Fitting a nanobody to the helices of prefoldin subunit 1

A helical surface offers a binder mostly side chains, since its backbone groups are largely occupied in hydrogen bonds with one another. At this site on prefoldin subunit 1 from Rhodosorus marinus, greasy side chains lie among charged and polar ones. The chemical problem is to cover the former without stripping water from the latter and leaving them with no partner.

Target sequence: MSKLDKATVDQVMELGNRVNEIRRHLSQITMQLQNAERERAIARLSLNHLDQLPETTNTFKPVGKMFVLEDKEGLKQQLNESMKQSAEDSAAKASLRDQFVAKLKENEAQVEELTAQLQKQSDGSSSK

Starting nanobody: EVQLVESGGGLVQAGGSLRLSCVASGISSNSLLMAWYRQPPGNERDWVATIPSSMEMYADSVKGRFTVSRDNAKNTLYLQMNSLEPEDTATYYCWDVQNSIWGQGTLVTVSS

Structure prediction before any mutation:
């Protein structure tokens, strides 16, 4: 305690807590982006399979707890619309992820700088 | 039945102020990460600001003019907009980033 500046120690602790909060949100955003990308890949495969089916093939879509007959083109349109919305949401989320990455780097640099100051105080006291 | 409901939009003269509200219900009332976005006419949605307040972040175009806040007792997110410019004309959306839920939006028109 007597060897280290209390204000700097408090500042490092506060910044450390902020870094941890940013990392937590960044991890969640990254996972959500990966899951959305995986879901779009599955939807693309579904579209390819629908293209392989005869035009007379009956398909069904869920409506609440029921299924109704849906023609092939209607189902393809629904898949394409869903993929477009998912891509737009991912773009918005990726923009936010980039802002969190920039903020994280900023805060990590500040922690590194302040930690170096504390190390200097400790080394200076020891070396005399 | 999760909903985000924005309100407070309207027509305002350049240099004026507006305060937008976003009332969260259901799963969104406990969301740890909320954001404001805006969509100018004919353009894509742009990020404006992010909550929680301990990590408040703003787009450069609105820094110093816009302030976000949250009233947890009312499950309401606010966007205070000051010194409004015609470029701020857009539909403003609140977004529960944690649960990927958008509100329906509220229109802000800034006339010169």
């Amino acid at each position: 305690m007597s060897k280290l500046d209390k204000a700097t120690v408090d500042q490092v602790m506060e910044l450390g807590n902020r870094v941890n909060e940013i990392r937590r949100h960044l991890s969640q955003i990254t996972m959500q982006l990966q899951n959305a990308e995986r879901e779009r890949a599955i939807a693309r495969l579904s579209l390819n399979h629908l293209d392989q089916l005869p035009e007379t093939t009956n398909t069904f879509k869920p409506v609440g707890k029921m299924f109704v007959l849906e023609d092939k083109e209607g189902l393809k349109q629904q898949l394409n619309e869903s993929m477009k919305q998912s891509a737009e949401d991912s773009a918005a989320k990726a923009s936010l992820r980039d802002q969190f990455v920039a903020k994280l780097k900023e805060n990590e640099a500040q922690v590194e700088e302040l930690t170096a100051q504390l190390q200097k105080q400790s080394d200076g006291s020891s070396s005399k | 039945e999760v909903q985000l409901v924005e309100s407070g939009g309207g027509l305002v003269q350049a240099g004026g102020s507006l305060r937008l509200s976003c009332v969260a219900s259901g799963i969104s009332s406990n969301s740890l990460l909320m954001a404001w976005y805006r969509q100018p006419p004919g353009n894509e949605r742009d990020w404006v600001a992010t909550i929680p307040s301990s990590m408040e972040m703003y787009a450069d175009s609105v820094k110093g003019r816009f302030t976000v806040s949250r009233d947890n007792a009312k499950n309401t997110l606010y966007l205070q907009m000051n010194s409004l410019e015609p470029e701020d004309t857009a539909t403003y959306y609140c977004w529960d980033v944690q649960n990927s839920i958008w509100g329906q939006g509220t229109l802000v028109t800034v006339s010169s």

Every structure here is computed, and every change in binding is a prediction rather than an observation. Residues are numbered sequentially along each chain, with no antibody numbering scheme.

On the target, Ile22, Ile29, Ala92, Leu96 and Phe100 supply nonpolar surface, flanked by Arg18, Glu21, His25, Gln32, Asp89 and Lys93. The nanobody meets them with all three CDR loops and part of its framework. Each design mutates the reference, meaning the best design so far, and is compared with it. All mutations are in the binder.

Design 1. We begin with serine 100 to phenylalanine, in CDR3. This binder is predicted to bind far more weakly than the reference. The serine donates or accepts hydrogen bonds through its hydroxyl, and here it pairs with the target's Lys93. With phenylalanine, the complex has no reliable modelled arrangement. A bulky ring with no polar group is probably a poor neighbour for that charged side chain.

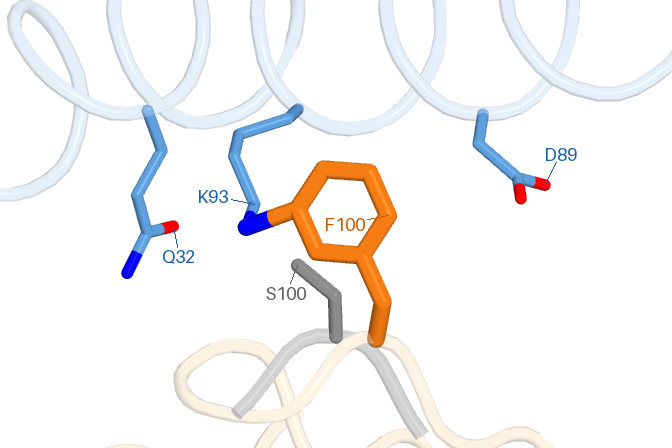
Serine 100 to phenylalanine near target Gln32, Asp89 and Lys93, with the old side chain gray, the new one orange and target residues blue. The close-ups each come from a single predicted structure, whose polar contacts are dashed; the text follows the consensus of the predictions, so the two can differ.

Design 2. The leucine 33 to asparagine variant, in CDR1, is expected to bind worse and is dropped. The leucine lies against the target's His25, Ile29 and Phe100, while asparagine reaches only His25. Binder Pro52 picks up contact with His25 and Phe100, but binder Ser54 loses its hydrogen bond to target Glu21. A polar amide seems a poor cover for this largely greasy patch.

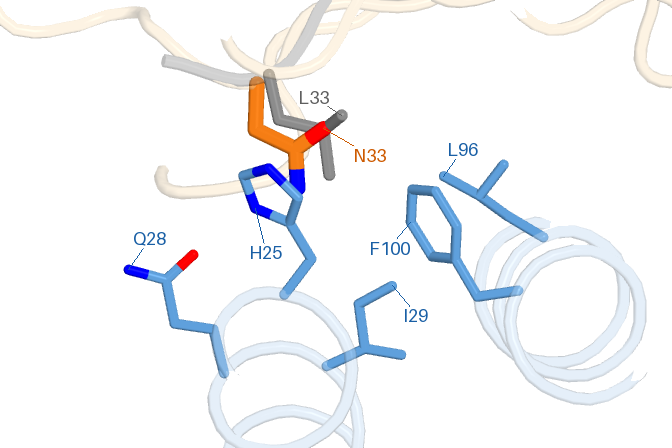
Leucine 33 to asparagine, with target His25, Ile29 and Phe100.

Design 3. As I read the prediction, leucine 33 to lysine is a large loss for binding. The leucine's contacts with target His25, Ile29 and Phe100 give way to a complex too uncertain to interpret. The likely cost is pulling a positive charge out of water into mostly nonpolar surroundings.

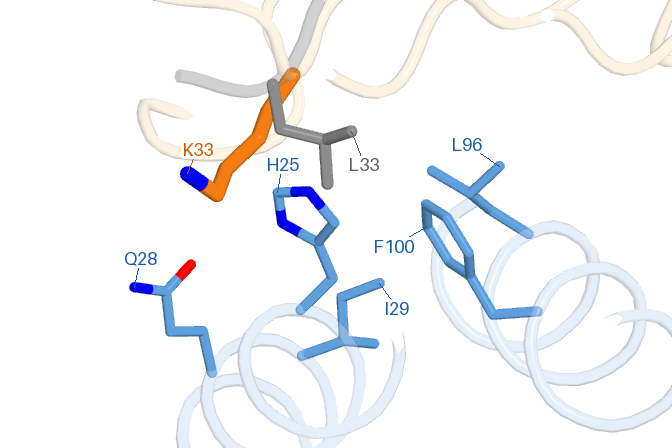
Leucine 33 to lysine, with target His25, Ile29, Leu96 and Phe100.

Design 4. With leucine 33 to phenylalanine, methionine 57 to leucine and valine 97 to alanine in place, predicted binding falls steeply. In the reference, Met57 of CDR2 lies along target Gln99, Phe100 and Lys103, and Val97 of CDR3 touches target Leu96. The variant cannot be placed with confidence. Reshaping three nonpolar contacts together may spoil the fit, but no single mutation can be blamed.

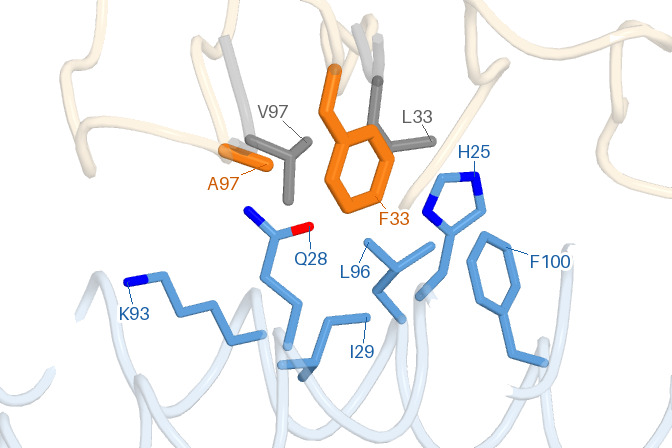
Leucine 33 to phenylalanine and valine 97 to alanine, with target His25, Ile29, Lys93, Leu96 and Phe100.

Design 5. In the variant combining leucine 32 to threonine, leucine 33 to isoleucine and methionine 57 to leucine, modelled recognition of the target is poorer than in the reference. Position 32 gives up a faint touch on target His25, Ile33 misses target Phe100, and Leu57 misses target Gln99. The binder's Trp95 and Val97 gain contacts with target Asp89 and Lys93 respectively, but framework Tyr37 and Trp102 no longer rest against target Ala92. The thinner nonpolar coverage may explain the loss.

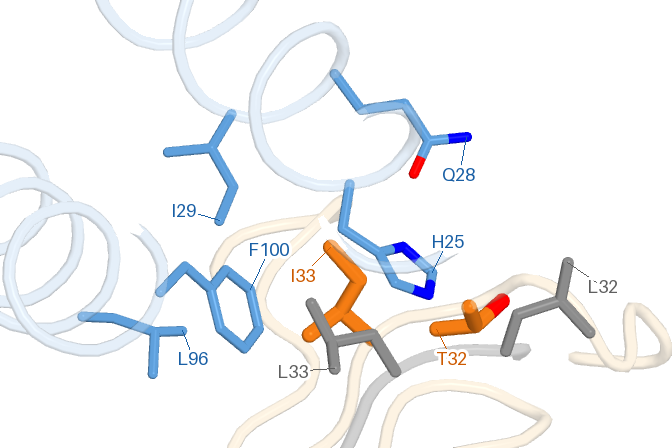
Leucine 33 to isoleucine and leucine 32 to threonine, with target His25, Ile29 and Phe100.

Design 6. Next come leucine 33 to lysine, methionine 57 to arginine and valine 97 to aspartate. This binder is computed to bind much more weakly than the reference, and no trustworthy arrangement emerges. Charges replace side chains that covered target Ile29, Leu96 and Phe100. Lys33 alone brings a large predicted loss, so we learn little about the other two.

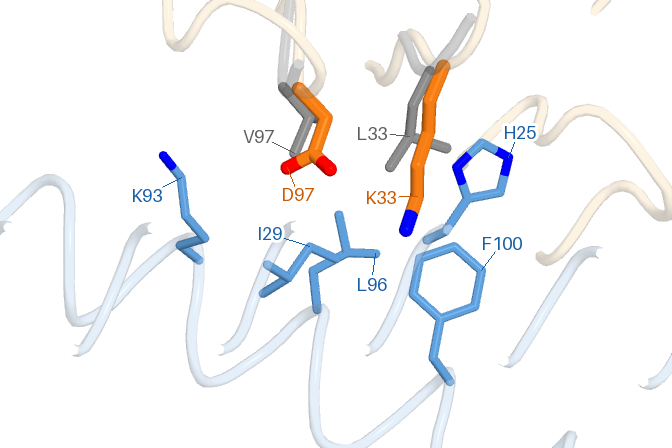
Leucine 33 to lysine and valine 97 to aspartate, overlaid on the reference's pose, with target His25, Ile29, Lys93, Leu96 and Phe100.

Design 7. The leucine 33 to tyrosine variant is predicted to bind far worse and is set aside. Its position on the target is too doubtful for contacts to be read. The space that leucine fills between target His25, Ile29 and Phe100 may not accept a long, rigid ring tipped with a hydroxyl.

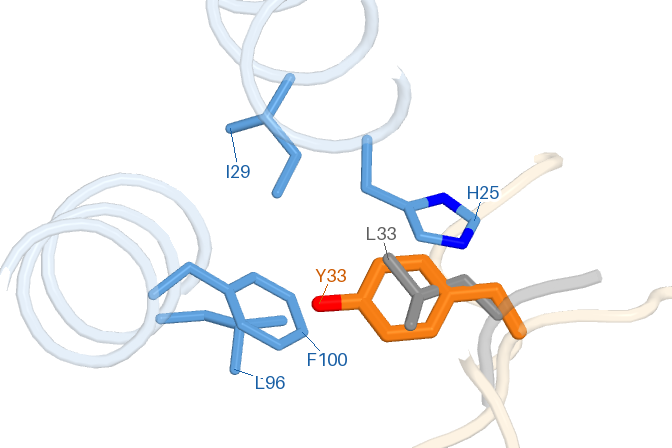
Leucine 33 to tyrosine, with target His25, Ile29, Leu96 and Phe100.

Design 8. The way I see it, leucine 33 to methionine is a loss for predicted binding. Methionine touches the same target residues, His25, Ile29 and Phe100, so the contacts do not explain the result. Its more flexible chain may simply cost more to hold still.

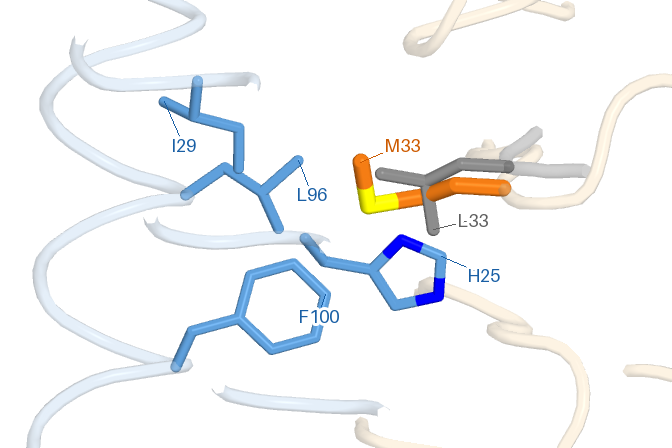
Leucine 33 to methionine, with target His25, Ile29 and Phe100.

Design 9. With leucine 32 to threonine in place, modelled binding stays about level, and the reference stands. Both side chains merely graze target His25, so this CDR1 position appears to contribute little. That suggests the other mutations account for the loss in design 5.

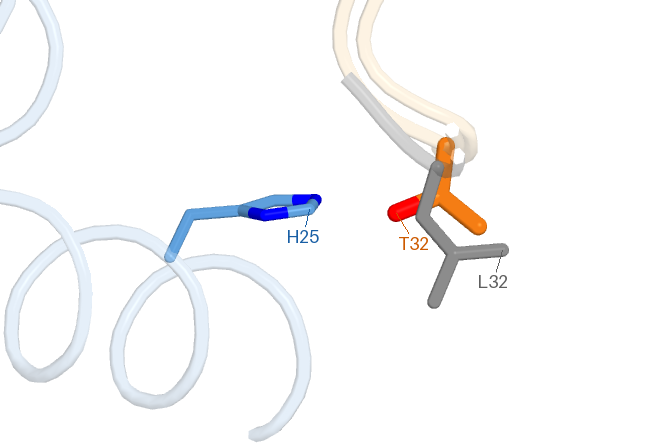
Leucine 32 to threonine, beside target His25.

Design 10. In the leucine 33 to phenylalanine variant, predicted recognition is poorer than in the reference. The ring keeps target His25, Ile29 and Phe100 and adds Leu96, so touching more is not enough, and shape may matter more. The loss is milder than with tyrosine, which hints that the hydroxyl carries a penalty of its own.

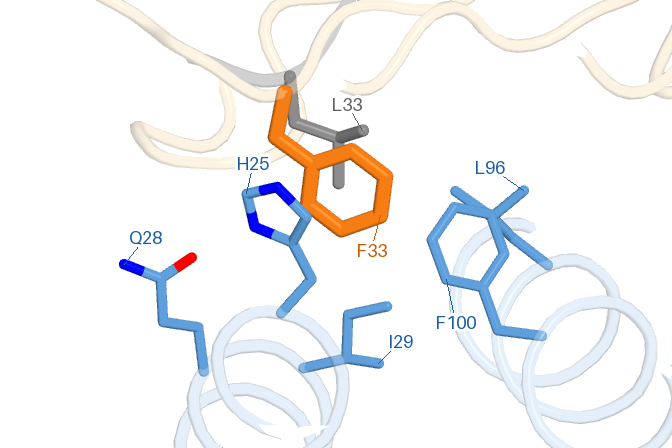
Leucine 33 to phenylalanine, with target His25, Ile29, Leu96 and Phe100.

Design 11. Here we evaluate glutamine 98 to asparagine, in CDR3. This binder is expected to bind more strongly and becomes the reference. The glutamine's hydrogen bond with target Gln32 runs through the backbone, whereas asparagine bonds through its side chain. Binder Val97 also gains a backbone hydrogen bond to target Lys93, and binder Pro52 meets target Phe100. The shorter amide may let the loop settle more snugly.

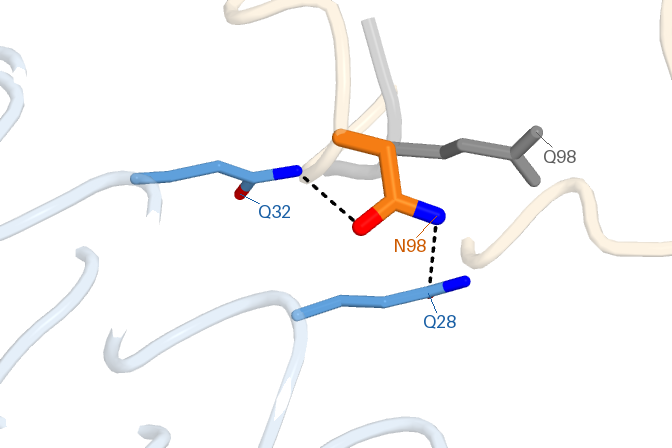
Glutamine 98 to asparagine, with target Gln28 and Gln32.

Design 12. The leucine 33 to isoleucine variant is computed to bind worse and is dropped. In the new reference, the leucine touches target His25 and Phe100. Isoleucine adds Ile29, but binder Asn98 loses its hydrogen bond to target Gln32. Branching closer to the backbone may shift the fit enough to disturb CDR3.

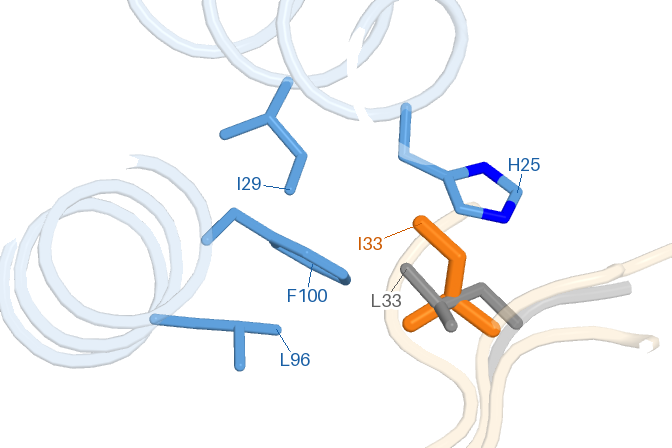
Leucine 33 to isoleucine, with target His25, Ile29 and Phe100.

Design 13. By my reading, methionine 55 to isoleucine, valine 97 to alanine and asparagine 99 to arginine together are a large predicted loss. Position 55, in CDR2, trades target Arg18 and Lys103 for Glu21 and Phe100 while keeping Ile22. Binder position 99 makes no lasting contact either way. Ala97 only brushes target Gln32 and Lys93, where valine covered Lys93 and Leu96 and made a backbone hydrogen bond to Lys93. Binder Asn98 also lets go of Gln32, though binder Trp95 and Ser100 gain hydrogen bonds to target Asp89. The missing valine is a plausible cause, but it is not isolated.

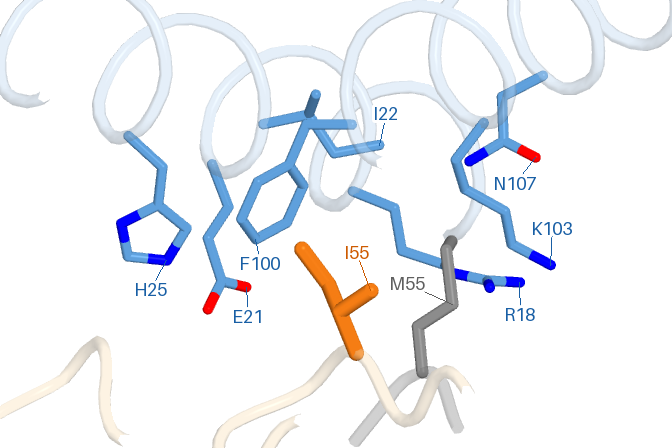
Methionine 55 to isoleucine, with target Arg18, Glu21, Ile22, Phe100 and Lys103.

Design 14. With serine 28 to isoleucine, proline 52 to alanine and methionine 55 to isoleucine in place, predicted binding rises, and all three pass into the reference. Binder position 28 stays clear of the target. Ala52 touches target His25 where proline touched Phe100, Ile55 again settles against target Glu21, Ile22 and Phe100, and binder Ser54 gains a backbone hydrogen bond to target Arg18. CDR2 seems to seat better, though the credit cannot be divided. Ile55 is evidently compatible with a predicted gain, which shifts suspicion in design 13 toward its companions.

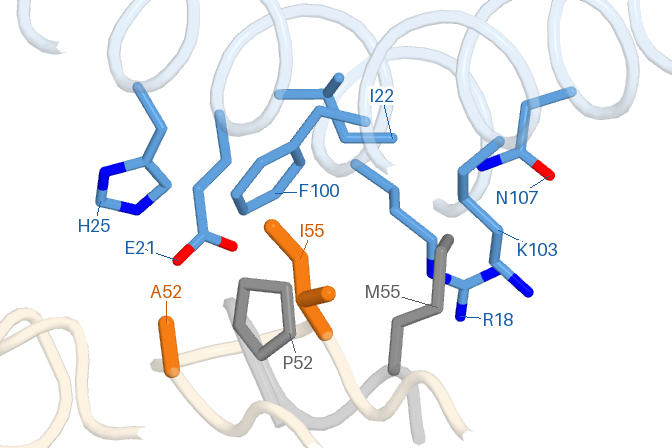
Methionine 55 to isoleucine and proline 52 to alanine, with target Arg18, Glu21, Ile22, His25 and Phe100.

Design 15. In the variant with serine 53 to threonine, tryptophan 95 to tyrosine and asparagine 98 to histidine, modelled recognition improves, making this the reference. Thr53 keeps the serine's backbone hydrogen bond to target Glu21. Tyr95 exchanges the tryptophan's packing against target Ala92 and Lys93 for hydrogen bonds to Asp89 and Lys93, which suits a hydroxyl able to both donate and accept. Asn98 had been bonding to target Gln28 and Gln32, while His98 bonds to His25 and Gln32 and lays its ring against His25, Gln28 and Ile29. Binder Val97 now reaches Ile29, and binder Ser100 bonds to Asp89. Either CDR3 mutation could contribute, but neither is tested alone.

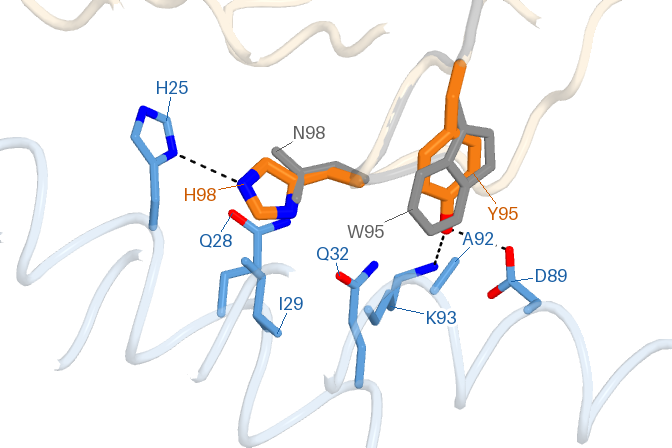
Asparagine 98 to histidine and tryptophan 95 to tyrosine, with target His25, Gln28, Ile29, Gln32, Asp89 and Lys93.

Design 16. Now take leucine 32 to lysine, alanine 52 to proline and serine 100 to arginine. This binder is predicted to bind more weakly than the reference. Binder position 32 makes no steady contact, and position 52 is marginal with either residue. Arg100 forms a salt bridge with target Asp89, replacing the serine's hydrogen bonds to both Asp89 and Lys93. Binder Tyr95 loses its bond to Lys93, and binder Thr53 and Ser54 lose their backbone bonds to target Glu21. The salt bridge apparently cannot repay disruption in both loops.

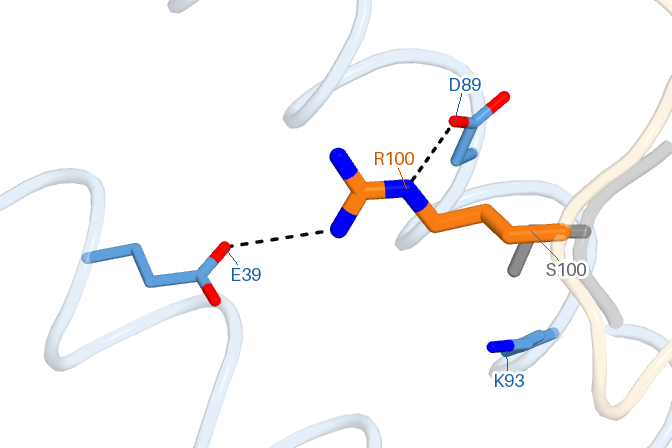
Serine 100 to arginine, with target Glu39, Asp89 and Lys93.

Design 17. The variant with serine 54 to alanine, tyrosine 95 to phenylalanine and serine 100 to asparagine shows no clear predicted gain or loss, so the reference stays. Ala54 gives up a side-chain hydrogen bond to target Glu21, but keeps the backbone bonds to Arg18 and Glu21 and leans against Arg18. Phe95 loses the tyrosine's hydrogen bonds and only skims target Ala92 and Lys93. Asn100 still bonds to Lys93 and rests against Asp89, while binder His98 loses its backbone bond to target Gln32. The contacts do not explain the tie, though exposed hydrogen bonds may be worth little when water can replace them.

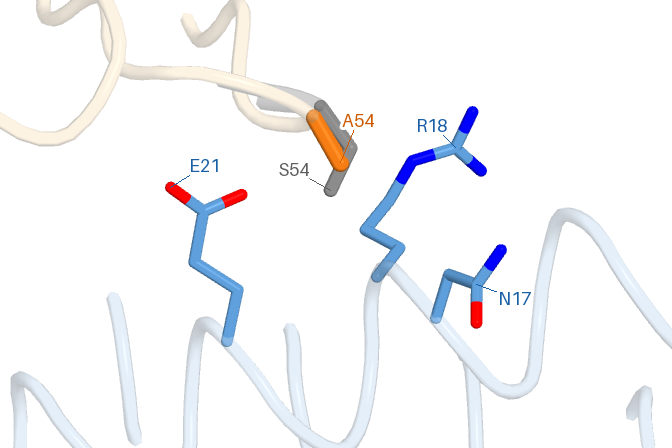
Serine 54 to alanine, with target Asn17, Arg18 and Glu21.

The best overall is design 15, which is predicted to bind far better than the start and has a confidently modelled interface. It carries Ile28, Ala52, Thr53, Ile55, Tyr95 and His98.

Final nanobody: EVQLVESGGGLVQAGGSLRLSCVASGIISNSLLMAWYRQPPGNERDWVATIATSIEMYADSVKGRFTVSRDNAKNTLYLQMNSLEPEDTATYYCYDVHNSIWGQGTLVTVSS

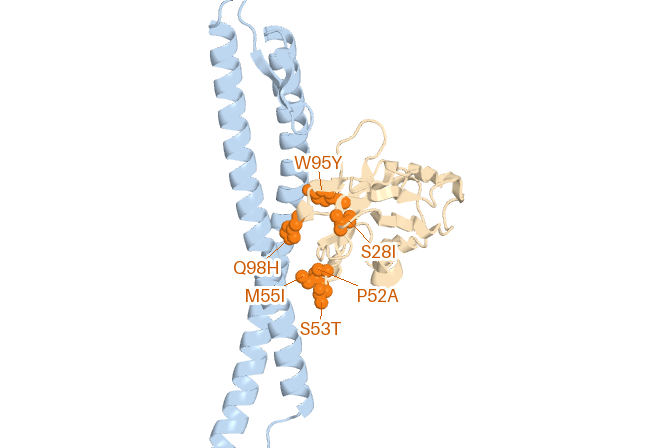
The whole final complex, with the target pale blue, the binder pale orange and side chains that differ from the start as orange spheres.

What does this target want? The predictions favor a closely fitted nonpolar centre. Leucine at binder position 33, against target His25 and Phe100, beats every replacement tried. Binder Ile55 and Met57 also cover target Phe100, and Val97 spans target Ile29, Lys93 and Leu96. Every design that replaces Met57 or Val97 fares worse, though always alongside other mutations. In the framework, Trp47 rests on target Leu96, and Tyr37 and Trp102 on target Ala92.

Around that centre, the predictions favor neutral hydrogen-bonding groups: histidine at binder position 98 for target His25 and Gln32, the CDR2 backbone for Arg18 and Glu21, and a small polar residue at binder position 100 for Asp89 and Lys93. Tyr95 serves that same pair, although its hydroxyl may be dispensable. They argue against charge, polarity or an aromatic ring at binder position 33, against a bulky greasy residue at binder position 100, and against assuming that an extra contact or salt bridge means a better fit.